The target was a transposase family protein from Eubacteriales, possibly a single domain of it, with the sequence: MFNFLEMFEKSLGLKEPWKVTKAQFIEENRSVHVYVEADKNAEYPCPECNKMCKRYDYEDKERTWRHADVMLYPCFVHCMMPTVKCEEHGINVTDAPWESINPLP

The starting binder was a nanobody (VHH) of 123 residues: QVQLVESGGGLVQAGGSLRLSCAASGANSNPYLMTWFRQAPGKEREFVAAVFRSGSNPTYLPSVKGRFTISRDNAKNTVYLQMSSLKPEDTAVYYCGGITEDDDDGLVLYMYWGQGTQVTVSS

Here is the predicted structure of the unmutated complex.
């Protein structure tokens, strides 16, 4: 037996504090949806300077990315992105780790 | 939990045919998505085919499309892979997989694998 969510974590290159919390295949439109969460108690880099900051909040709406196909099914990644408050750059949304490895529009 | 047992592998000459079977048993023995993967020596496991519980919308690796057919018999909790026009490149251990779902929203999905069946295609 293999935890399917761990497969997605490896495919997305996720490490702490990011984890896949659920995934669902949708037969009607032949797609797979993967949901990623960022740990509320973790630090994240400021997108402007990469200084590690405590999480300030989360975005108020879920973002969606088109990821490489999984078993030839279109894959969509969903996440409520954490924000940080940087002393020099203010409040900003953090970068998604999966964007830097294989970004999609 | 689900247990998957593959059978039907063997040695066959290029151009030949084999039918693989995968019997599912245990709790959740009718997975939402049934799959076949294969793994050749020294290579990573690669997706071959998948089919939903409804039997509709099968998906195939492009290199096997038109030669392989996936099907399932939900009454027998069995998935099949009919392979024809076999090539030496199809030589691999073939694994049956199933993806089960929780009934509740916020589902955690589990994938189950069989122990595999060897297919060897001689030139």
């Amino acid at each position: 037996m293999f935890n399917f969510l761990e497969m997605f974590e490896k495919s997305l290159g996720l490490k702490e504090p990011w984890k896949v919390t659920k995934a669902q295949f949708i037969e009607e439109n032949r797609s797979v949806h993967v949901y990623v969460e960022a740990d509320k108690n973790a630090e994240y880099p400021c997108p402007e300077c990469n200084k590690m900051c405590k999480r300030y909040d989360y975005e108020d709406k879920e973002r969606t990315w088109r990821h490489a196909d999984v078993m030839l099914y279109p894959c969509f990644v969903h996440c409520m992105m954490p924000t940080v408050k940087c002393e020099e750059h203010g409040i900003n949304v953090t970068d998604a780790p999966w964007e830097s490895i294989n970004p999609l529009p | 939990q689900v247990q998957l047992v593959e059978s039907g592998g063997g040695l066959v000459q290029a151009g030949g045919s084999l039918r693989l079977s995968c019997a599912a048993s245990g709790a959740n023995s009718n997975p939402y998505l049934m799959t076949w993967f294969r793994q050749a020596p020294g290579k990573e496991r690669e997706f071959v085919a998948a089919v939903f519980r409804s039997g509709s919308n099968p998906t195939y690796l492009p290199s096997v499309k038109g030669r392989f057919t996936i099907s399932r018999d939900n009454a027998k909790n069995t998935v099949y892979l009919q392979m024809s026009s076999l090539k030496p490149e199809d030589t691999a251990v073939y694994y049956c997989g199933g993806i089960t779902e929780d009934d509740d929203d916020g589902l955690v999905l589990y994938m189950y694998w069989g122990q595999g069946t060897q297919v060897t295609v001689s030139s």

Residues are numbered sequentially along each chain, without an antibody numbering scheme. The site combined the target's N-terminus (Met1 to Phe4), a stretch from Ala23 to Arg30, and a loop carrying Met71, Leu72 and Tyr73. The binder's CDR3 paired with the N-terminal backbone, CDR1 met Phe25 and Met71, CDR2 faced Glu27, Arg30 and Tyr73, and framework residues Phe37 and Phe47 lay against the loop. Every structure and binding outcome described here came from computation, not experiment. All edits were made in the binder, each time to the running best.

The first variant combined p.Phe52Leu in CDR2 with p.Leu107Lys in CDR3, and predicted binding was unaffected. Leucine kept the ring's contacts with the target's Glu27 and Tyr73 and added Phe25, while position 107 stayed at the fringe of the site. Small gains and losses elsewhere may have cancelled, and the starting design was retained.

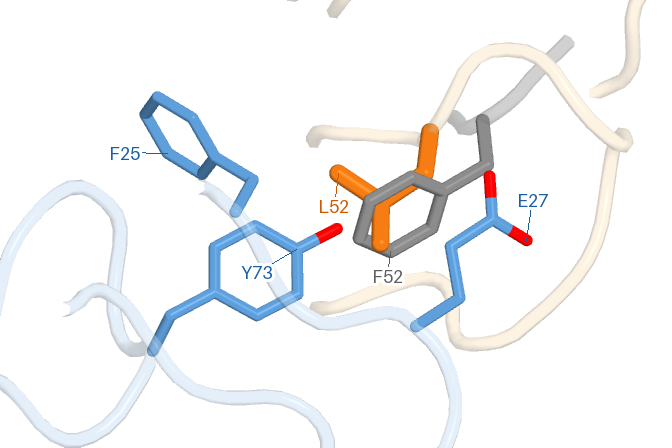
The p.Phe52Leu edit beside target Phe25, Glu27 and Tyr73, with the old side chain gray, the new one orange and target residues blue. Only one of the repeated predictions is pictured each time, with dashes for its possible hydrogen bonds; only those that persist from model to model count as bonds in the text.

The pairing of p.Ser56Tyr with p.Tyr112Leu did not move predicted binding, and was set aside. Tyrosine gave up the serine's hydrogen bond to target Glu27 and only grazed that residue. In CDR3, Leu112 rested against target Met1 as the tyrosine had, suggesting that this contact needed no aromatic ring.

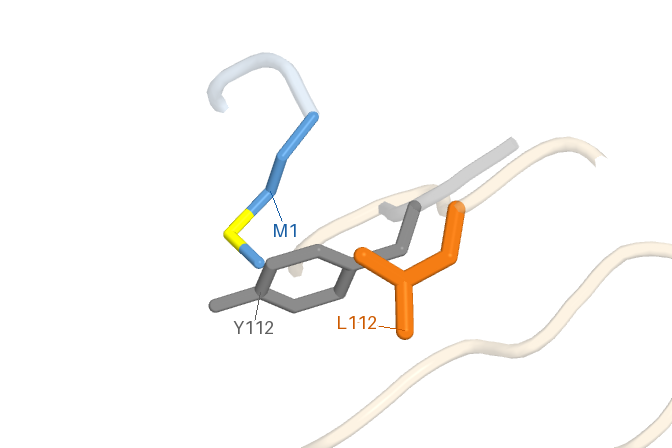
The p.Tyr112Leu edit beside target Met1.

Computed binding strength for p.Thr59Trp with p.Tyr112Ile seemed level with the running best, which stood. In CDR2, Thr59 had hydrogen-bonded to the target's Arg30 and Tyr73 and touched Leu72. Tryptophan instead bonded to the Met71 backbone and lay against Met71 and Tyr73, apparently an even exchange. Ile112 preserved the Met1 contact.

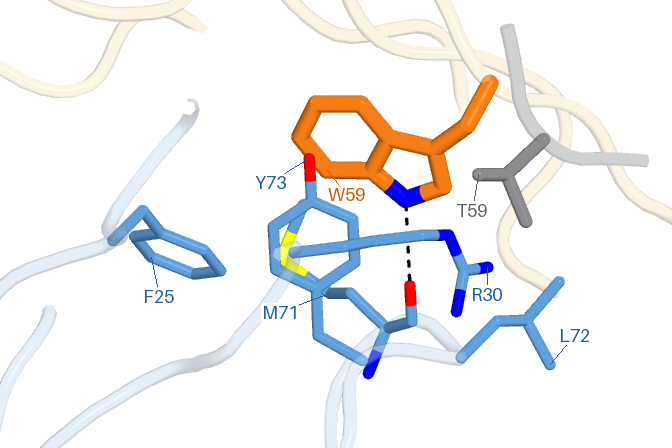
The p.Thr59Trp edit among target Phe25, Arg30, Met71, Leu72 and Tyr73.

Next, p.Phe52Asn and p.Tyr112Phe were examined. Predicted binding was diminished, and the complex could not be modelled reliably. Since position 112 had tolerated other hydrophobic residues, the likelier cause was the small, polar asparagine replacing a ring that covered target Glu27 and Tyr73. Both edits were dropped.

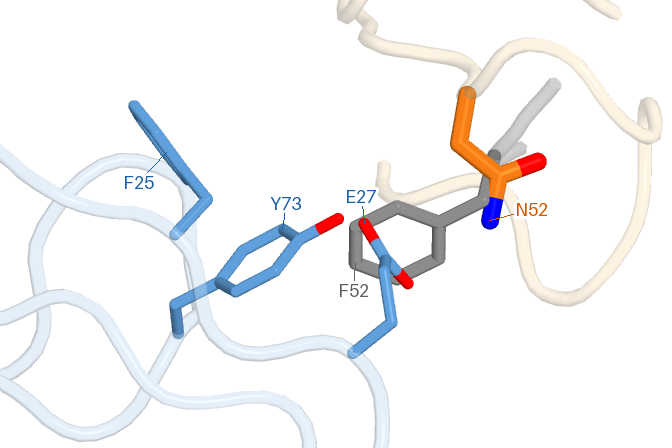
The p.Phe52Asn edit with target Phe25, Glu27 and Tyr73.

Together, p.Thr59Val and p.Ile99Ser left predicted binding where it was, and neither was kept. Valine, shaped like threonine but lacking its hydroxyl, traded hydrogen bonds for nonpolar contact with target Leu72 and Tyr73. In CDR3, serine lost the isoleucine's hold on Phe4 and Phe25. New contacts elsewhere, including binder Phe37 with target Met7, may have compensated.

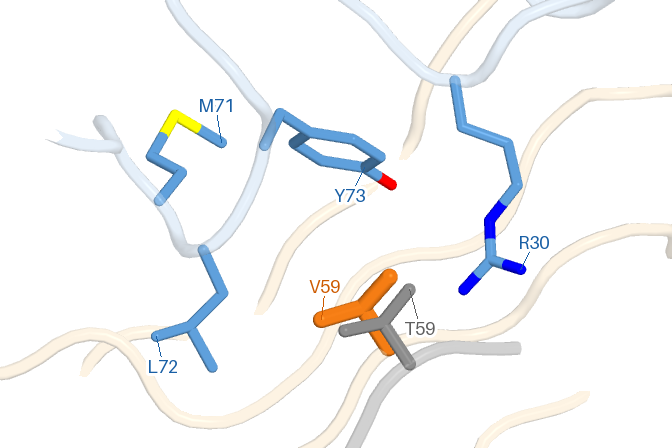
The p.Thr59Val edit near target Arg30, Met71, Leu72 and Tyr73.

For p.Thr35Tyr with p.Leu107Tyr, modelled binding strength seemed higher, and this variant became the running best. In CDR1, Tyr35 kept the contact with target Met71, offering an aromatic face of the kind that suits methionine. Where Leu107 had only brushed the target's strand, tyrosine lay along Lys22 and Gln24 and made a backbone hydrogen bond with Ala23. Either edit could have supplied the gain.

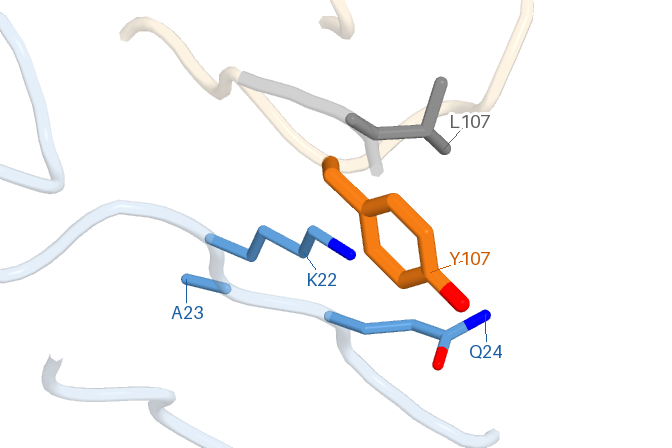
The p.Leu107Tyr edit alongside target Lys22, Ala23 and Gln24.

The edits p.Leu33Ile and p.Tyr112Arg were then examined. Predicted binding fell sharply, no dependable complex emerged, and both were discarded. Leu33 in CDR1 had sat against target Phe25 and Met71, where a side chain branching nearer the backbone might fit poorly. Arginine also brought charge to the nonpolar Met1 contact, so the cause remained ambiguous.

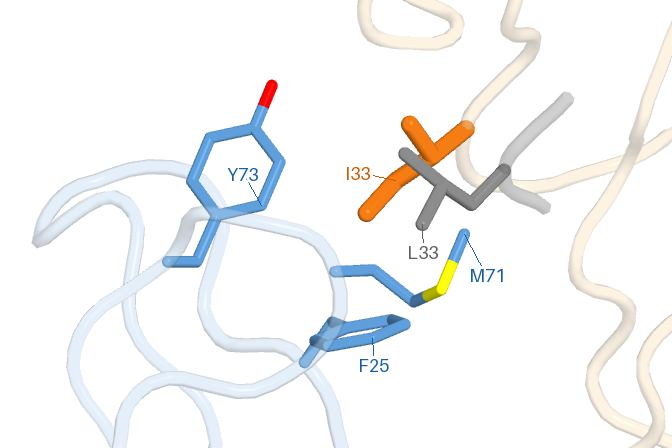
The p.Leu33Ile edit among target Phe25, Met71 and Tyr73.

The single edit p.Phe52Trp improved predicted binding and was carried forward. Tryptophan retained the phenylalanine's contacts with target Phe25, Glu27 and Tyr73, extended to Ile26 and Arg30, and hydrogen-bonded to Tyr73. The backbones of binder Ala50 and Asn57 also bonded to Tyr73, although Thr59 lost its bonds to Arg30 and Tyr73. The broad indole, which has its own hydrogen-bond donor, probably filled the space between strand and loop more completely.

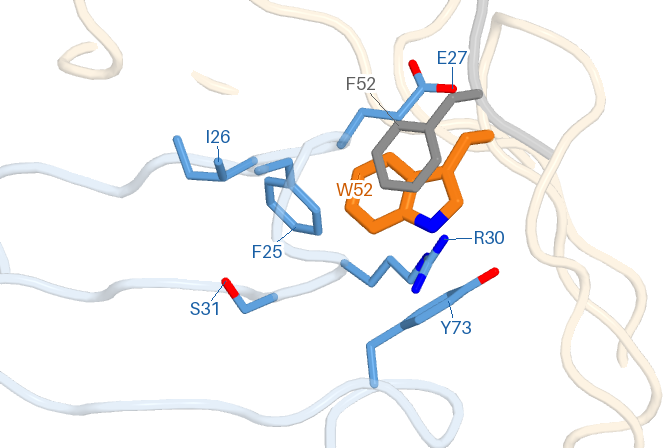
The p.Phe52Trp edit with target Phe25, Ile26, Glu27, Arg30, Ser31 and Tyr73.

Computed binding strength for p.Val51Tyr with p.Thr59Leu seemed far lower than for the running best, with no trustworthy placement of the binder, and the pair was rejected. Val51 had scarcely reached target Tyr73, whereas Thr59 had engaged Met71, Leu72 and Tyr73. Position 59 had earlier accepted both valine and tryptophan, so the bulky Tyr51 was the stronger suspect, perhaps distorting CDR2.

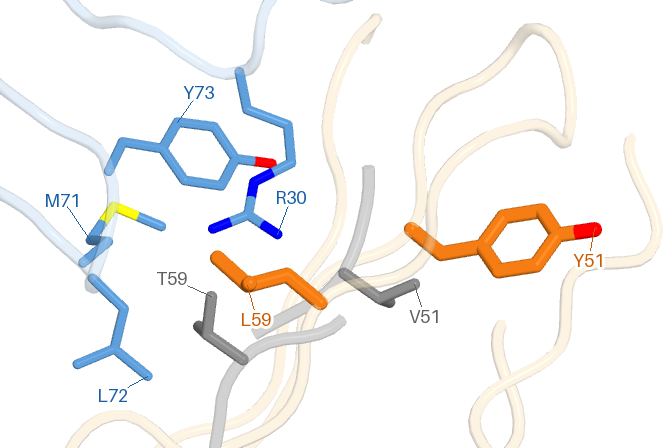
The p.Thr59Leu and p.Val51Tyr edits near target Arg30, Met71, Leu72 and Tyr73.

When p.Ser56Ile was examined alone, predicted binding was diminished, so serine stayed. Isoleucine could not replace the hydrogen bond to target Glu27, and the backbone bonds from binder Ala50 and Asn57 to Tyr73 disappeared. Tyrosine had earlier forfeited the Glu27 bond without a net penalty, so the wider disturbance of CDR2 may have mattered more.

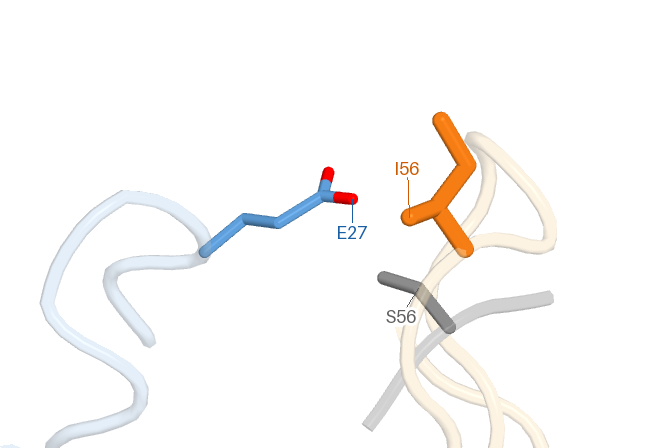
The p.Ser56Ile edit beside target Glu27.

The combination of p.Asn57Tyr and p.Tyr112Met improved predicted binding and became the running best. Tyr57 kept the contact with target Arg30 and the backbone bond to Tyr73, and added contact with Glu27, although binder Ser56 lost its bond there. An aromatic ring can cover the long side chains of such charged residues. Met112 simply maintained the Met1 contact, making Tyr57 the more plausible, though unproven, contributor.

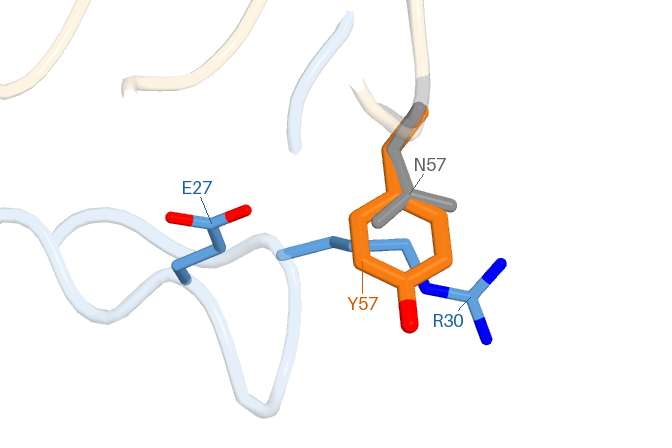
The p.Asn57Tyr edit beside target Glu27 and Arg30.

Modelled binding strength for p.Tyr107Glu seemed level with the running best, and tyrosine was retained. Glutamate lost the contacts with target Lys22 and Gln24 and the Ala23 backbone bond, only skimming Leu5 and Thr21. The contacts did not explain why this cost so little, but the result hinted that Tyr35 had mattered more in the earlier pair.

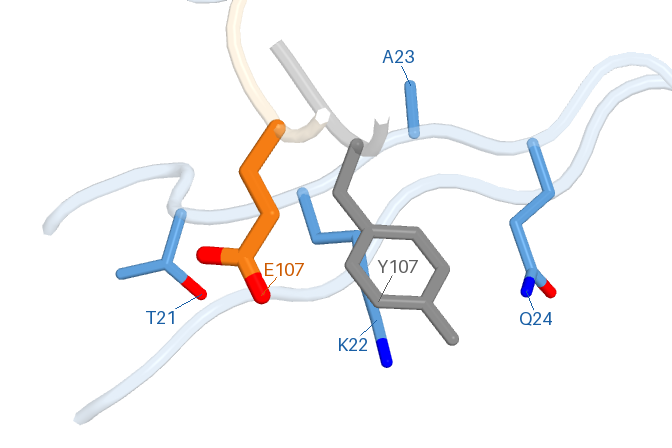
The p.Tyr107Glu edit alongside target Thr21, Lys22, Ala23 and Gln24.

The neighbouring CDR3 edit p.Val108Tyr was examined next. Predicted binding was unaffected, and it was not adopted. Valine had touched target Leu5, whereas tyrosine found no consistent partner, suggesting that this contact was peripheral.

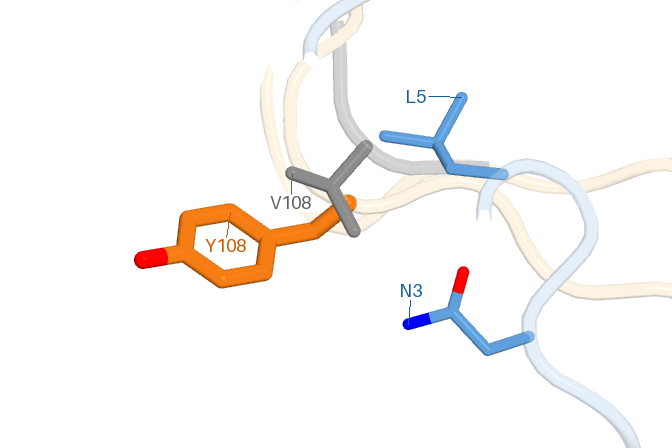
The p.Val108Tyr edit near target Asn3 and Leu5.

The pairing of p.Tyr32Leu in CDR1 with p.Thr59Val improved predicted binding, and both were carried forward. Leu32 made less contact with target Phe25 than the tyrosine had. Val59 gave up a hydrogen bond to the Met71 backbone but stayed against Leu72 and Tyr73, while binder Ile99 gained Met71 and Leu109 gained Gln24. The edited residues' own contacts did not account for the gain; a subtle resettling of the interface may have.

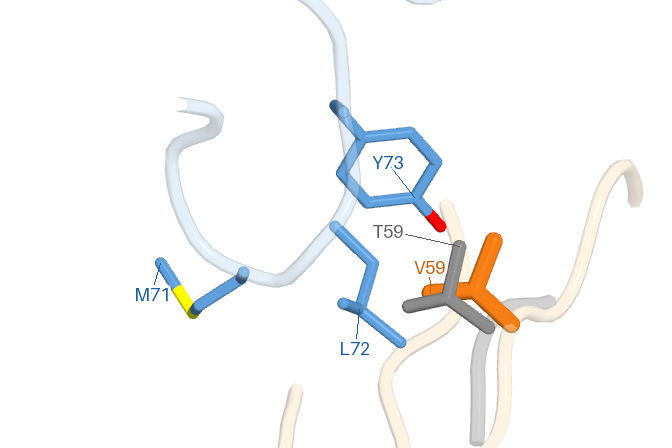
The p.Thr59Val edit beside target Met71, Leu72 and Tyr73.

For p.Tyr35Ile with p.Trp52His, computed binding strength seemed far lower, and no reliable complex was obtained. The variant removed the ring against target Met71 and put a smaller, more polar ring where tryptophan had spanned Phe25 to Tyr73. Either loss could have been responsible, and neither edit was kept.

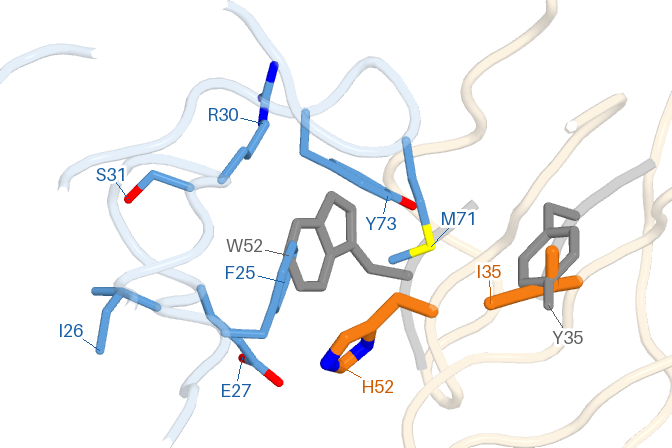
The p.Trp52His and p.Tyr35Ile edits with target Phe25, Ile26, Glu27, Arg30, Met71 and Tyr73.

Then p.Leu32Lys was examined with the reversion p.Tyr57Asn. Predicted binding was greatly diminished, and the running best stood. Lys32 gained a hydrogen bond to the backbone of target Phe25, but Asn57 kept only Arg30, losing the Glu27 contact and the backbone bond to Tyr73. This was consistent with a useful role for Tyr57, although a charge beside Phe25 may also have been costly.

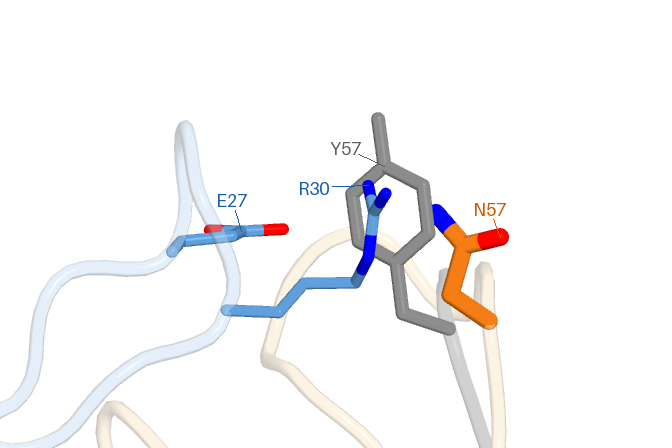
The p.Tyr57Asn edit beside target Glu27 and Arg30.

The CDR1 pair p.Leu33Tyr and p.Tyr35Ser severely impaired predicted binding, left the binder's position uncertain, and was discarded. Leu33 had nestled among target Phe25, Met71 and Tyr73, where tyrosine may have been too large. Serine, meanwhile, offered Met71 little nonpolar surface.

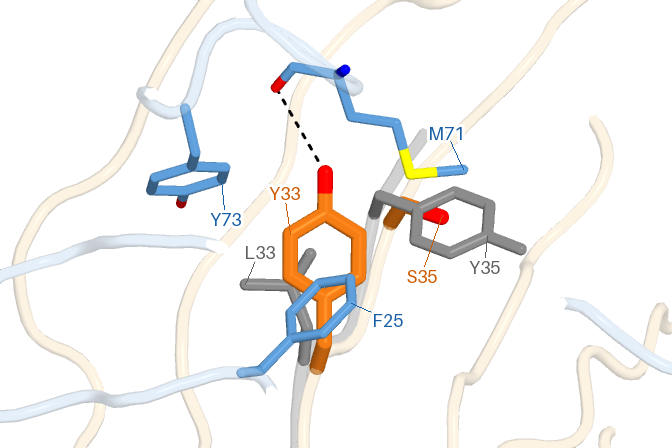
The p.Leu33Tyr and p.Tyr35Ser edits among target Phe25, Met71 and Tyr73.

Modelled binding strength for p.Trp52Met with p.Tyr107Ile seemed far lower than for the running best, and both were rejected. Methionine still reached target Glu27, Arg30 and Tyr73, but lost Phe25, Ile26 and the hydrogen bond to Tyr73. Ile107 kept only Gln24. Because glutamate at 107 had been tolerated, losing the indole probably did most of the damage.

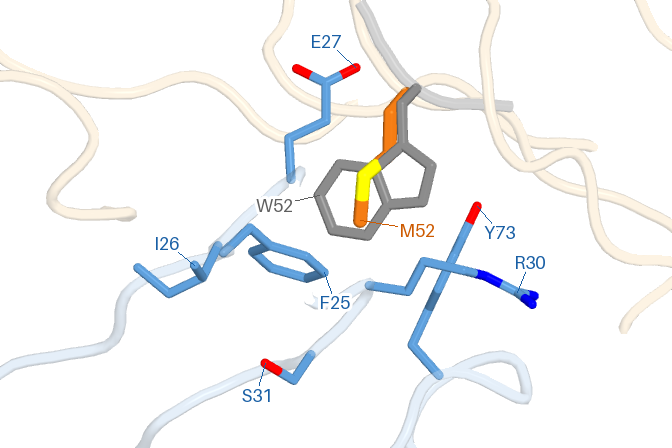
The p.Trp52Met edit with target Phe25, Ile26, Glu27, Arg30, Ser31 and Tyr73.

The edit p.Leu33Phe was examined alone. Predicted binding was diminished, and leucine stayed. Phenylalanine touched the same target residues, Phe25, Met71 and Tyr73, but contacts were lost between binder Ala50 and Tyr73, Ile99 and Met71, and Leu109 and Gln24. The rigid ring probably fitted less well and nudged its neighbours away.

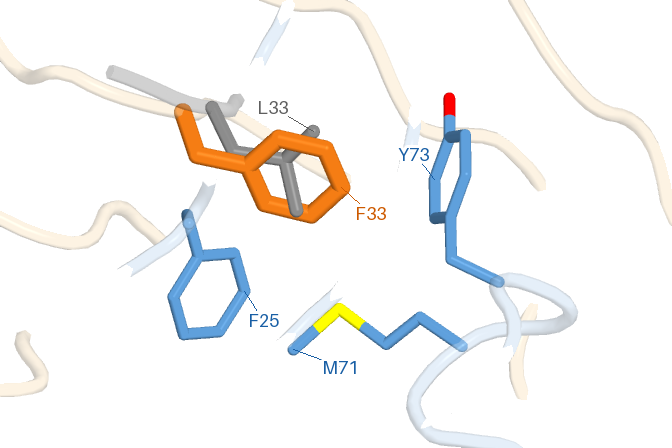
The p.Leu33Phe edit among target Phe25, Met71 and Tyr73.

The best design overall therefore carried p.Tyr32Leu, p.Thr35Tyr, p.Phe52Trp, p.Asn57Tyr, p.Thr59Val, p.Leu107Tyr and p.Tyr112Met. It was predicted to bind far better than the start, through a confidently modelled interface.

Its sequence was: QVQLVESGGGLVQAGGSLRLSCAASGANSNPLLMYWFRQAPGKEREFVAAVWRSGSYPVYLPSVKGRFTISRDNAKNTVYLQMSSLKPEDTAVYYCGGITEDDDDGYVLYMMWGQGTQVTVSS

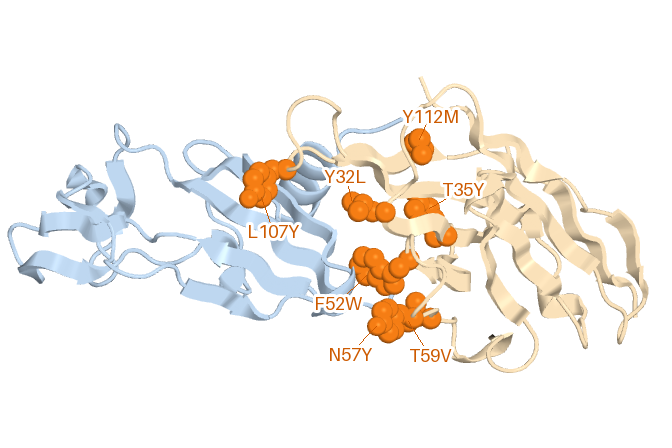
The final complex, with the target pale blue, the binder pale orange and side chains that differ from the start as orange spheres.

Overall, the predictions favored close coverage of the target's Phe25, Met71 and Tyr73. The clearest preferences were binder tryptophan at 52, bridging strand and loop, and leucine at 33. Paired edits also supported tyrosine at 35 against Met71, tyrosine at 57 over Glu27 and Arg30, and leucine at 32 with valine at 59. The backbones of binder Leu109 and Met111 paired with target Phe4 and Phe2 in both the starting and final models, though these positions were never varied. Positions 107 and 108 appeared permissive, and 112 accepted aliphatic residues or methionine against Met1.

The predictions argued against phenylalanine at 33 and isoleucine at 56. With less certainty, because the edits came in pairs, they also disfavored giving up tryptophan at 52 or tyrosine at 35 or 57, other replacements of Leu33, added bulk at 51, and positive charge at 32 or 112.